# Shaping a minibinder for a putative phosphatase

The target is a putative phosphatase, possibly one domain of a larger protein. Its binding site spans several helices and loops, mixing nonpolar patches with charged side chains.

Target sequence: MYERYDGLIFDMDGTILDTEPTHRKAWRETLAGYGMQFDEQAMVALNGSPTWRIAQAIIELNRADLDPHRLAQEKTQAVRAMLLDTVRPLPLIEVVKSWHGRRPMAVGTGSESDIAEALLNHLGLRQYFSAVVAADHVKNHKPAPDTFLLCAELMGVAPQKCVVFEDADFGLEAARAAGMDGVDVRLL

Starting binder, 66 residues: GKEFRFEGKLYNIDDLSEDDRTSIYYQMMGDLKLDAALIKISGDPEFYKKRYERDLADFEAFLDAL

Predicted structure:
Amino acid sequence: MYERYDGLIFDMDGTILDTEPTHRKAWRETLAGYGMQFDEQAMVALNGSPTWRIAQAIIELNRADLDPHRLAQEKTQAVRAMLLDTVRPLPLIEVVKSWHGRRPMAVGTGSESDIAEALLNHLGLRQYFSAVVAADHVKNHKPAPDTFLLCAELMGVAPQKCVVFEDADFGLEAARAAGMDGVDVRLL
Amino acid sequence: GKEFRFEGKLYNIDDLSEDDRTSIYYQMMGDLKLDAALIKISGDPEFYKKRYERDLADFEAFLDAL
Repeated sequence: MYERYDGLIFDMDGTILDTEPTHRKAWRETLAGYGMQFDEQAMVALNGSPTWRIAQAIIELNRADLDPHRLAQEKTQAVRAMLLDTVRPLPLIEVVKSWHGRRPMAVGTGSESDIAEALLNHLGLRQYFSAVVAADHVKNHKPAPDTFLLCAELMGVAPQKCVVFEDADFGLEAARAAGMDGVDVRLL
Repeated sequence: GKEFRFEGKLYNIDDLSEDDRTSIYYQMMGDLKLDAALIKISGDPEFYKKRYERDLADFEAFLDAL
């Protein structure tokens, strides 16, 4: 199926791990501390965006006087408290397992590196990946190509020989910007 | 022209490194996507339509300056 590629790059959230329920719960709990309701439409409409962009939308929808970066940090800390009990692999993990030992593979995620490493280690999945590139490893986030270009670099694979598996429009745009083929996992 | 506005500040493209130009490009794209999302989901879509138009004009000026 993907034999023509020399390297496989996987988004984490919504692609190999089912993290959406954890993110929804973390938003709900964080916003409750400010007496604010979580409008799930902000998370849906900005799928693939950095957490602070979603925070910015929530702040604007609530006309709140809050720092979106601080709100995003608080939400991220709530996620950290929940992760290991709530997150499960998605079916695409079978592609990861089938290619293990045959091609270098990497994770390229908009999540923070401590979250990504903790989840992958907890679920026994870290061993499949040569590299984990997270939000804190790059200057520009998706739809910028930085995350996926660093994945390719760390795998030692030319970008045009990589394929990216993604569940978000921003991630697919990032793959295109990196000169890589993108697989929209929502269509599988 | 060589000038454009970004987040309320005036810039000259010639004062920016290639890395800064790339960073601004993706931040402007993020601003436009935020505006578009808020048009769709807010209770005040006309406010965000005006902001989108302003941010788009700034983005077009940036692209013309490159």

The binder's first helix runs from target N140 and P143, past R53, to a patch around L46, A57 and L61. Its second helix meets target E60. All structures and outcomes here are computed predictions, plausible but untested by experiment.

Each round makes one or more swaps in the binder and compares the result with the reference, the best design so far.

## Along the first helix

Round 1. What does K33F do?

Prediction: The design ranks about the same, and the reference stays. Binder K33 rests against target F170; phenylalanine keeps that contact and adds target P143, with no evident benefit.

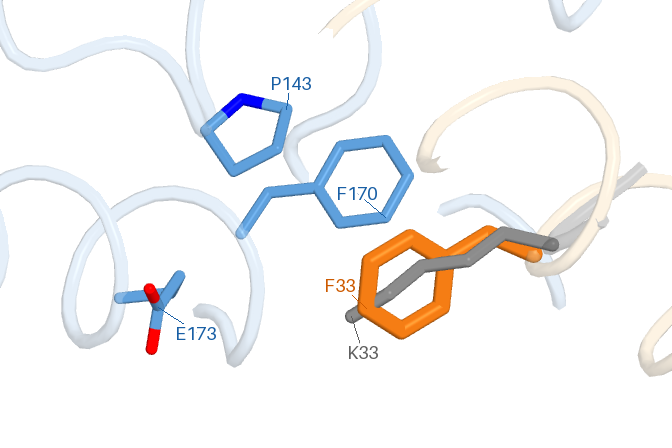
K33F near target P143, F170 and E173, with the old side chain gray, the new one orange and target residues blue. In every panel, a dashed line is a polar contact in that particular model; the text follows the consensus of the predictions, so the two can differ.

Round 2. How do A37N, L38E, D44N and R51M fare together?

Prediction: The variant ranks far lower and has no reliable pose. In the reference, binder A37 and L38 cover target L46, A57 and L61, while binder R51 pairs with target E60. Polar groups on that patch and the missing positive charge could both hurt.

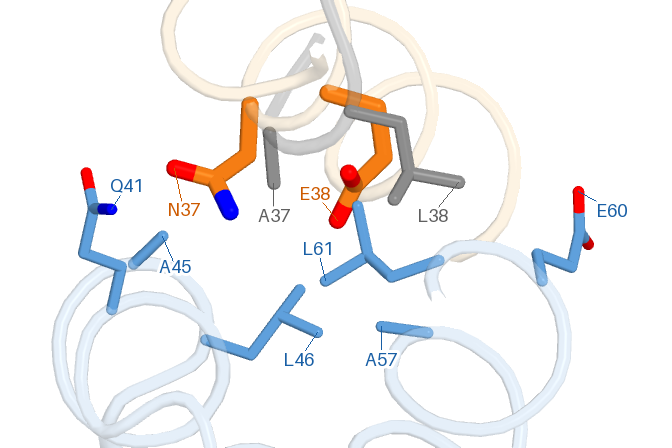
L38E and A37N, overlaid on the reference pose, near target L46, A57, E60 and L61.

Round 3. What follows from D20E, Y26V, D31V and D44G?

Prediction: This is a far poorer predicted binder, with uncertain placement. Binder Y26 had lain against target P143, A144 and P145, and binder D31 had formed a salt bridge with target R53. Valine offers neither the ring nor the charge, though no swap can be singled out.

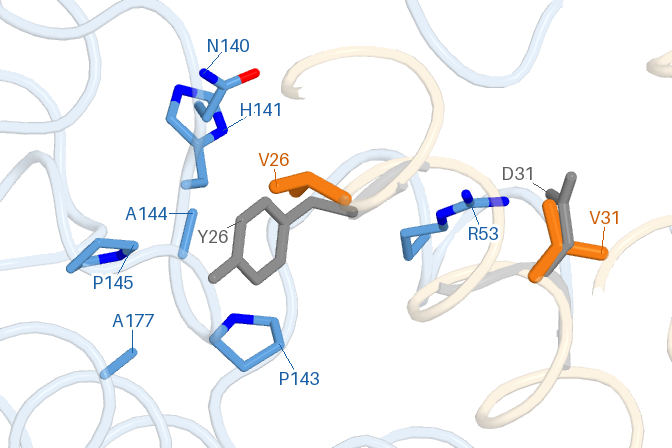
Y26V and D31V, overlaid on the reference pose, near target R53, P143, A144 and P145.

## The connecting loop and polar contacts

Round 4. What does D44E change?

Prediction: Predicted binding is improved, and this becomes the reference. In the binder's loop, D44 has no steady partner, whereas E44 forms a salt bridge with target R63, probably thanks to its extra reach. The gain comes despite binder S23 losing its hydrogen bond to target N140.

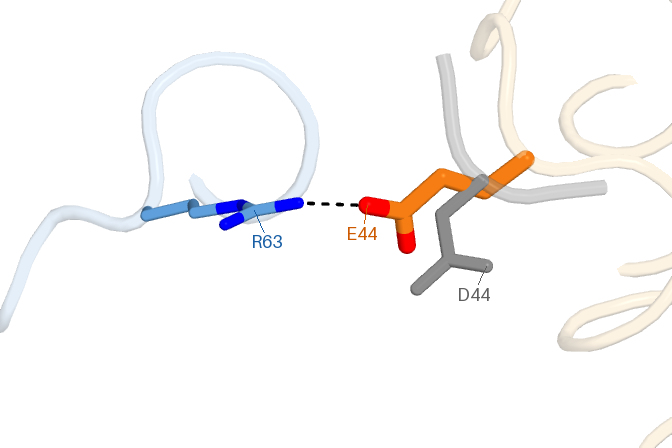
D44E beside target R63.

Round 5. What happens with S23T and Q27E?

Prediction: The pair ranks higher, and both swaps carry forward. Binder T23 hydrogen-bonds to target N140, which serine only grazed. Binder position 27 keeps its backbone hydrogen bond with target R53, and a negative charge may suit that arginine. Either swap could be responsible.

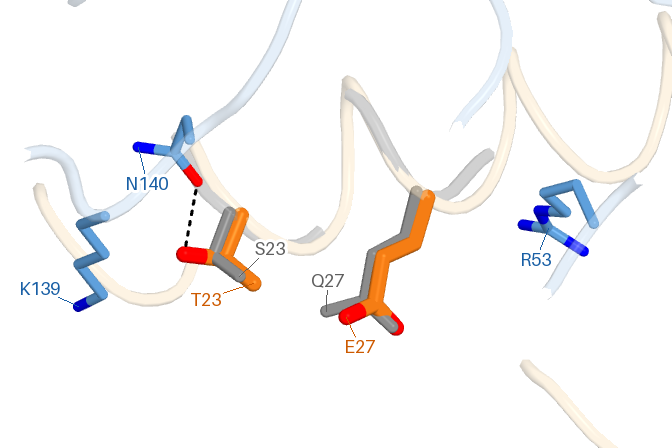
S23T and Q27E near target R53, K139 and N140.

## The middle and end of the first helix

Round 6. How do T23H, G30Y, K33E and A37Y fare?

Prediction: Predicted binding is greatly reduced, and no dependable pose emerges. Binder G30 and A37 sit by target R53 and L46 respectively, where tyrosines may not fit. The other swaps replace the binder's partners for target N140 and F170.

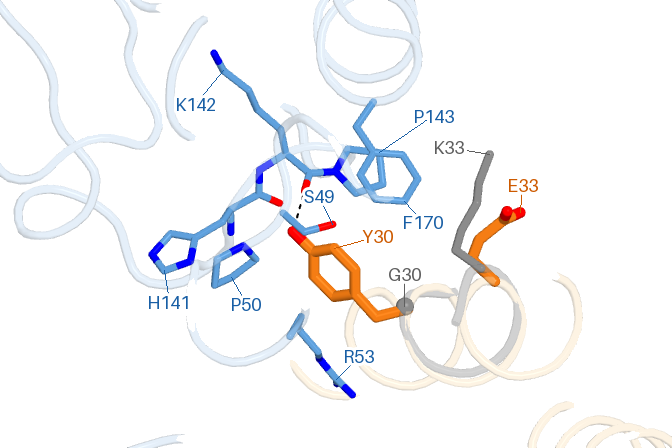
G30Y and K33E near target S49, R53, P143 and F170.

Round 7. What comes of Y25K, M28S, I41V and A61V?

Prediction: The result is a better predicted binder, and all four enter the reference. Binder V41 keeps isoleucine's contacts with target Q41 and L61 but releases target A42. The other three positions make no steady target contact before or after. Elsewhere, binder D19 gains a salt bridge with target K139. The contacts do not reveal which swap helps.

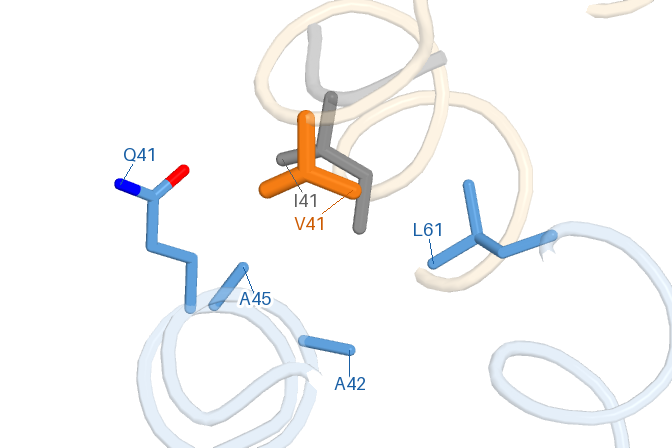
I41V among target Q41, A42, A45 and L61.

Round 8. What do M29Y and D31E do?

Prediction: The design ranks far lower. Binder position 29 touches target P143 with either side chain, but E31 only brushes target R53, losing aspartate's salt bridge. Binder K33 also leaves target L46. The longer acid, the bulky ring or both may disturb the fit.

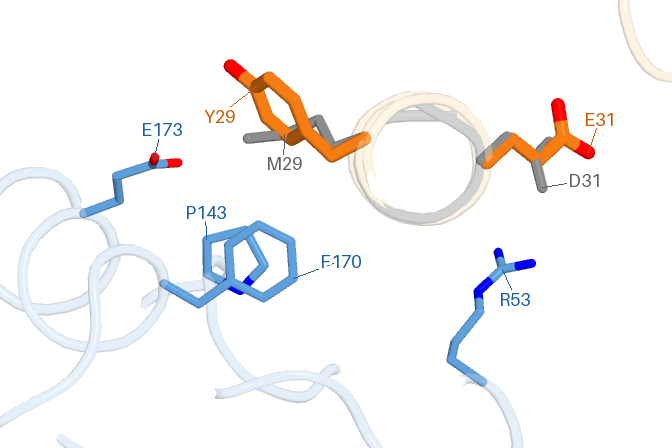
M29Y and D31E near target R53, P143, F170 and E173.

Round 9. How does V41Y compare?

Prediction: It is a poorer predicted binder. Tyrosine keeps target Q41 but trades target L61 for A42. Binder A37 loses contact with target A45, and binder E27 loses its backbone hydrogen bond with target R53, suggesting that the ring nudges the helix.

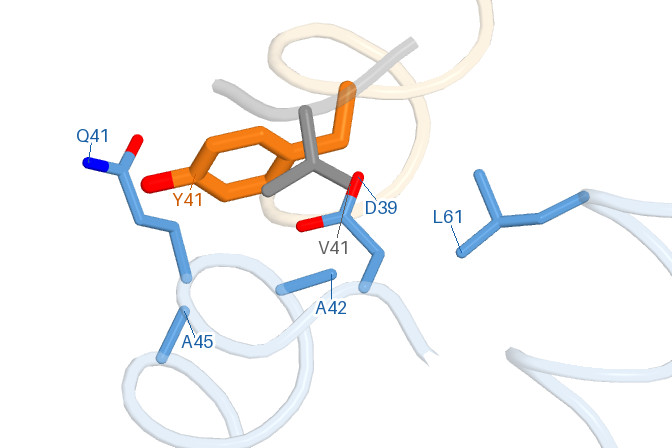
V41Y among target Q41, A42, A45 and L61.

Round 10. What is the effect of E27F?

Prediction: Predicted binding is essentially unchanged, so E27 stays. Phenylalanine gives up the salt bridge that glutamate now makes with target R53, keeps the backbone hydrogen bond and leans on target W52. Aromatic packing may offset the lost charge pair.

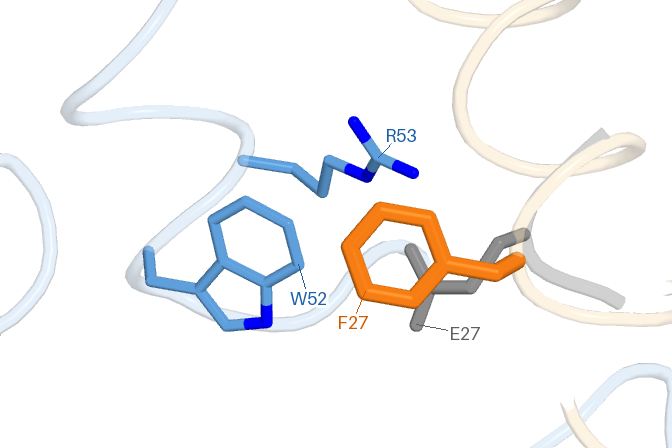
E27F beside target W52 and R53.

## The nonpolar face and its flanks

Round 11. What follows from D31K, A37M, S42N and R51L?

Prediction: The variant ranks far lower and cannot be placed reliably. The swaps remove the charges that paired with target R53 and E60, and lysine may repel R53. Methionine may also crowd target A45 and L46, where alanine fitted.

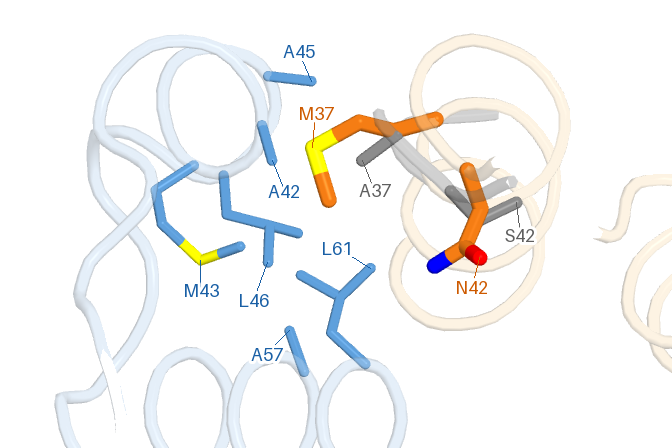
A37M and S42N near target A45, L46, A57 and L61.

Round 12. How do D19F, T23I, K33H and S42L fare?

Prediction: Predicted binding is sharply reduced, leaving the pose uncertain. Phenylalanine cannot keep binder D19's salt bridge with target K139. Histidine may poorly replace binder K33, which lies along target L46 and F170 and hydrogen-bonds to the backbone of target N47. Binder T23 and S42 had only glancing contacts in this reference.

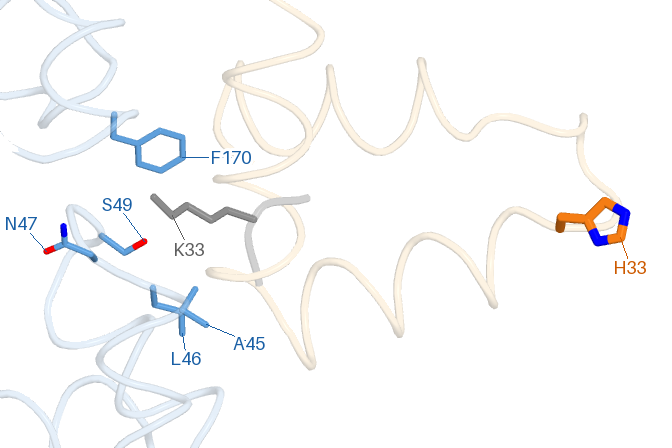
K33H, overlaid on the reference pose, near target L46, N47 and F170.

Round 13. What about K33H with V41F?

Prediction: The pair ranks lower. Binder H33 keeps target F170 but loses L46 and N47, while binder F41 exchanges target L61 for A42 and A45. New contacts elsewhere, including a salt bridge from binder D20 to target K139, apparently do not compensate.

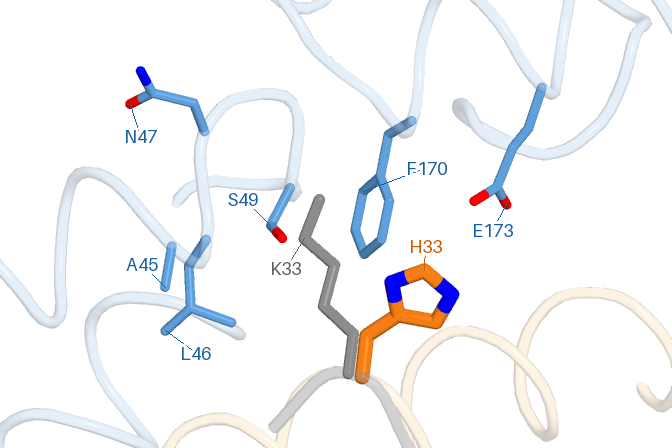
K33H near target A45, L46, N47 and F170.

Round 14. What comes of Y26F, D31E, K33Q and L34F?

Prediction: This is a much poorer predicted binder. Binder F34 adds target L46, R53 and E60 to leucine's contacts, and binder E31 retains the bridge to target R53. However, binder F26 loses target A144, binder Q33 loses target L46 and N47, and binder M29 leaves target P143. Broader contact at one position may cost the fit at others.

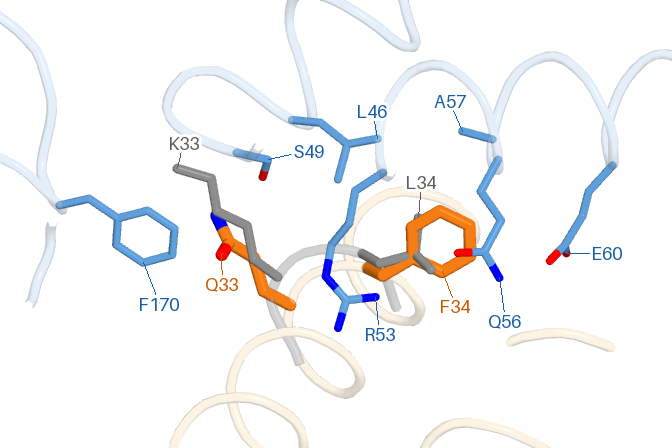
L34F and K33Q near target L46, R53, Q56, A57 and F170.

## Toward either end of the interface

Round 15. What does Y26R do?

Prediction: Predicted binding is reduced. Tyrosine rests on target P143 and A144, whereas arginine merely skims target H141, and binder K33 loses target F170. A flat ring probably suits this proline-containing loop better than a flexible, charged chain.

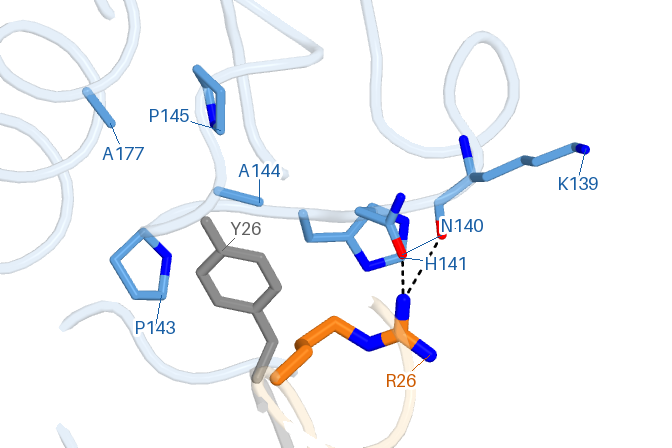
Y26R beside target H141, P143, A144 and P145.

Round 16. How do T22D, T23S, K33H and V41F compare?

Prediction: Together they rank lower. Binder S23 hydrogen-bonds to target N140, and binder H33 bonds to the backbone of target A45 instead of N47. Binder F41 again leaves target L61. The salt bridges from binder D19 and D31 to target K139 and R53 disappear, which may outweigh the new contacts.

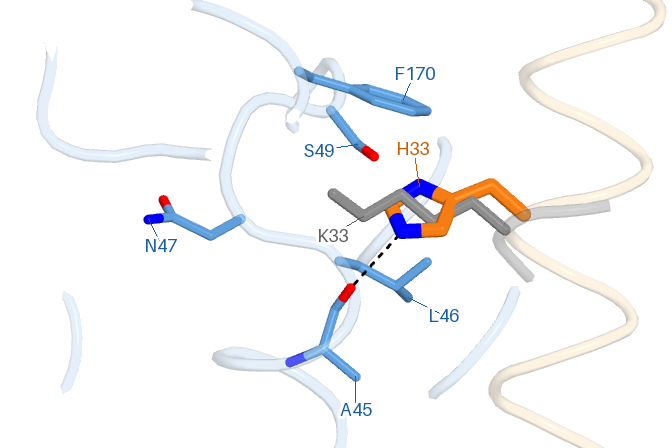
K33H beside target A45, L46, N47 and F170.

Round 17. What happens with V41F and G43D?

Prediction: The variant is a poorer predicted binder. Binder F41 keeps valine's partners and adds target A42 and A45, while binder D43 gains a salt bridge with target R63. Binder A37, however, loses target A45. The contacts do not clearly explain the decline, though it matches the other aromatic swaps at binder position 41.

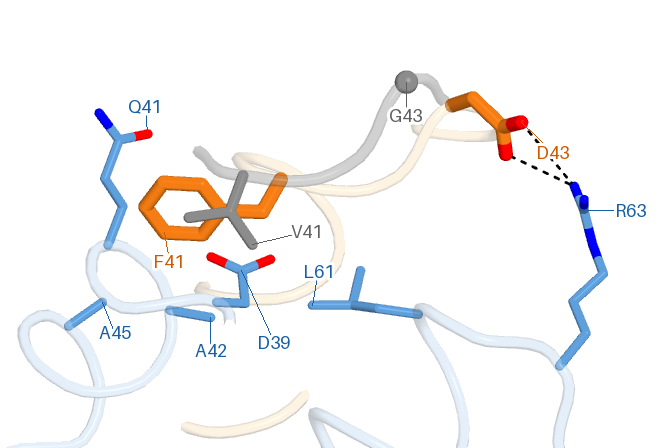
V41F and G43D near target Q41, A42, A45, L61 and R63.

## The whole interface

The best design comes from round 7 and carries S23T, Y25K, Q27E, M28S, I41V, D44E and A61V. It ranks far higher than the start, with a confidently predicted interface.

Final sequence: GKEFRFEGKLYNIDDLSEDDRTTIKYESMGDLKLDAALIKVSGEPEFYKKRYERDLADFEVFLDAL

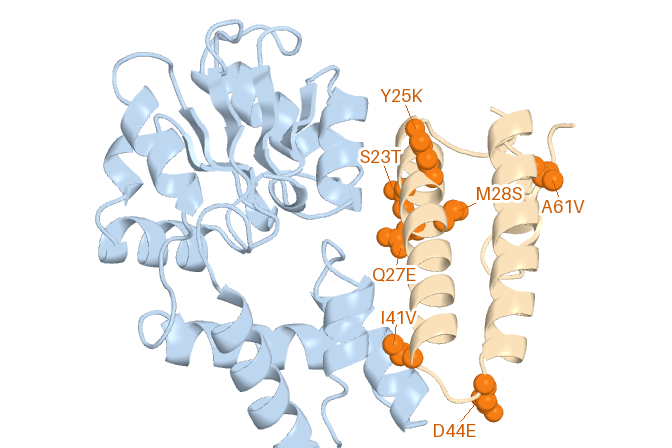
The final complex, with the target pale blue, the binder pale orange and side chains that differ from the start as orange spheres.

The predictions favor a nonpolar helical face, with binder L34, A37, L38 and V41 covering the patch around target A45, L46, A57 and L61. They favor an aromatic ring at binder position 26 against target P143 and A144. Binder K33 supplies both packing and a hydrogen bond, although phenylalanine is tolerated there in the starting design.

Around this face, they favor complementary charges: binder D19 for target K139, binder D31 for target R53, and binder R51, alongside Y48, for target E60. Most evidence for these pairs and the nonpolar face comes from combined swaps. Glutamate at binder position 44 helps on its own, although its bridge to target R63 is not among the final design's main contacts. Binder position 27 accepts glutamate or phenylalanine.

The predictions argue against aromatic rings at binder position 41 and arginine at 26. More tentatively, they disfavor bulk at binder positions 30 and 37, charge at 38, and replacing D31.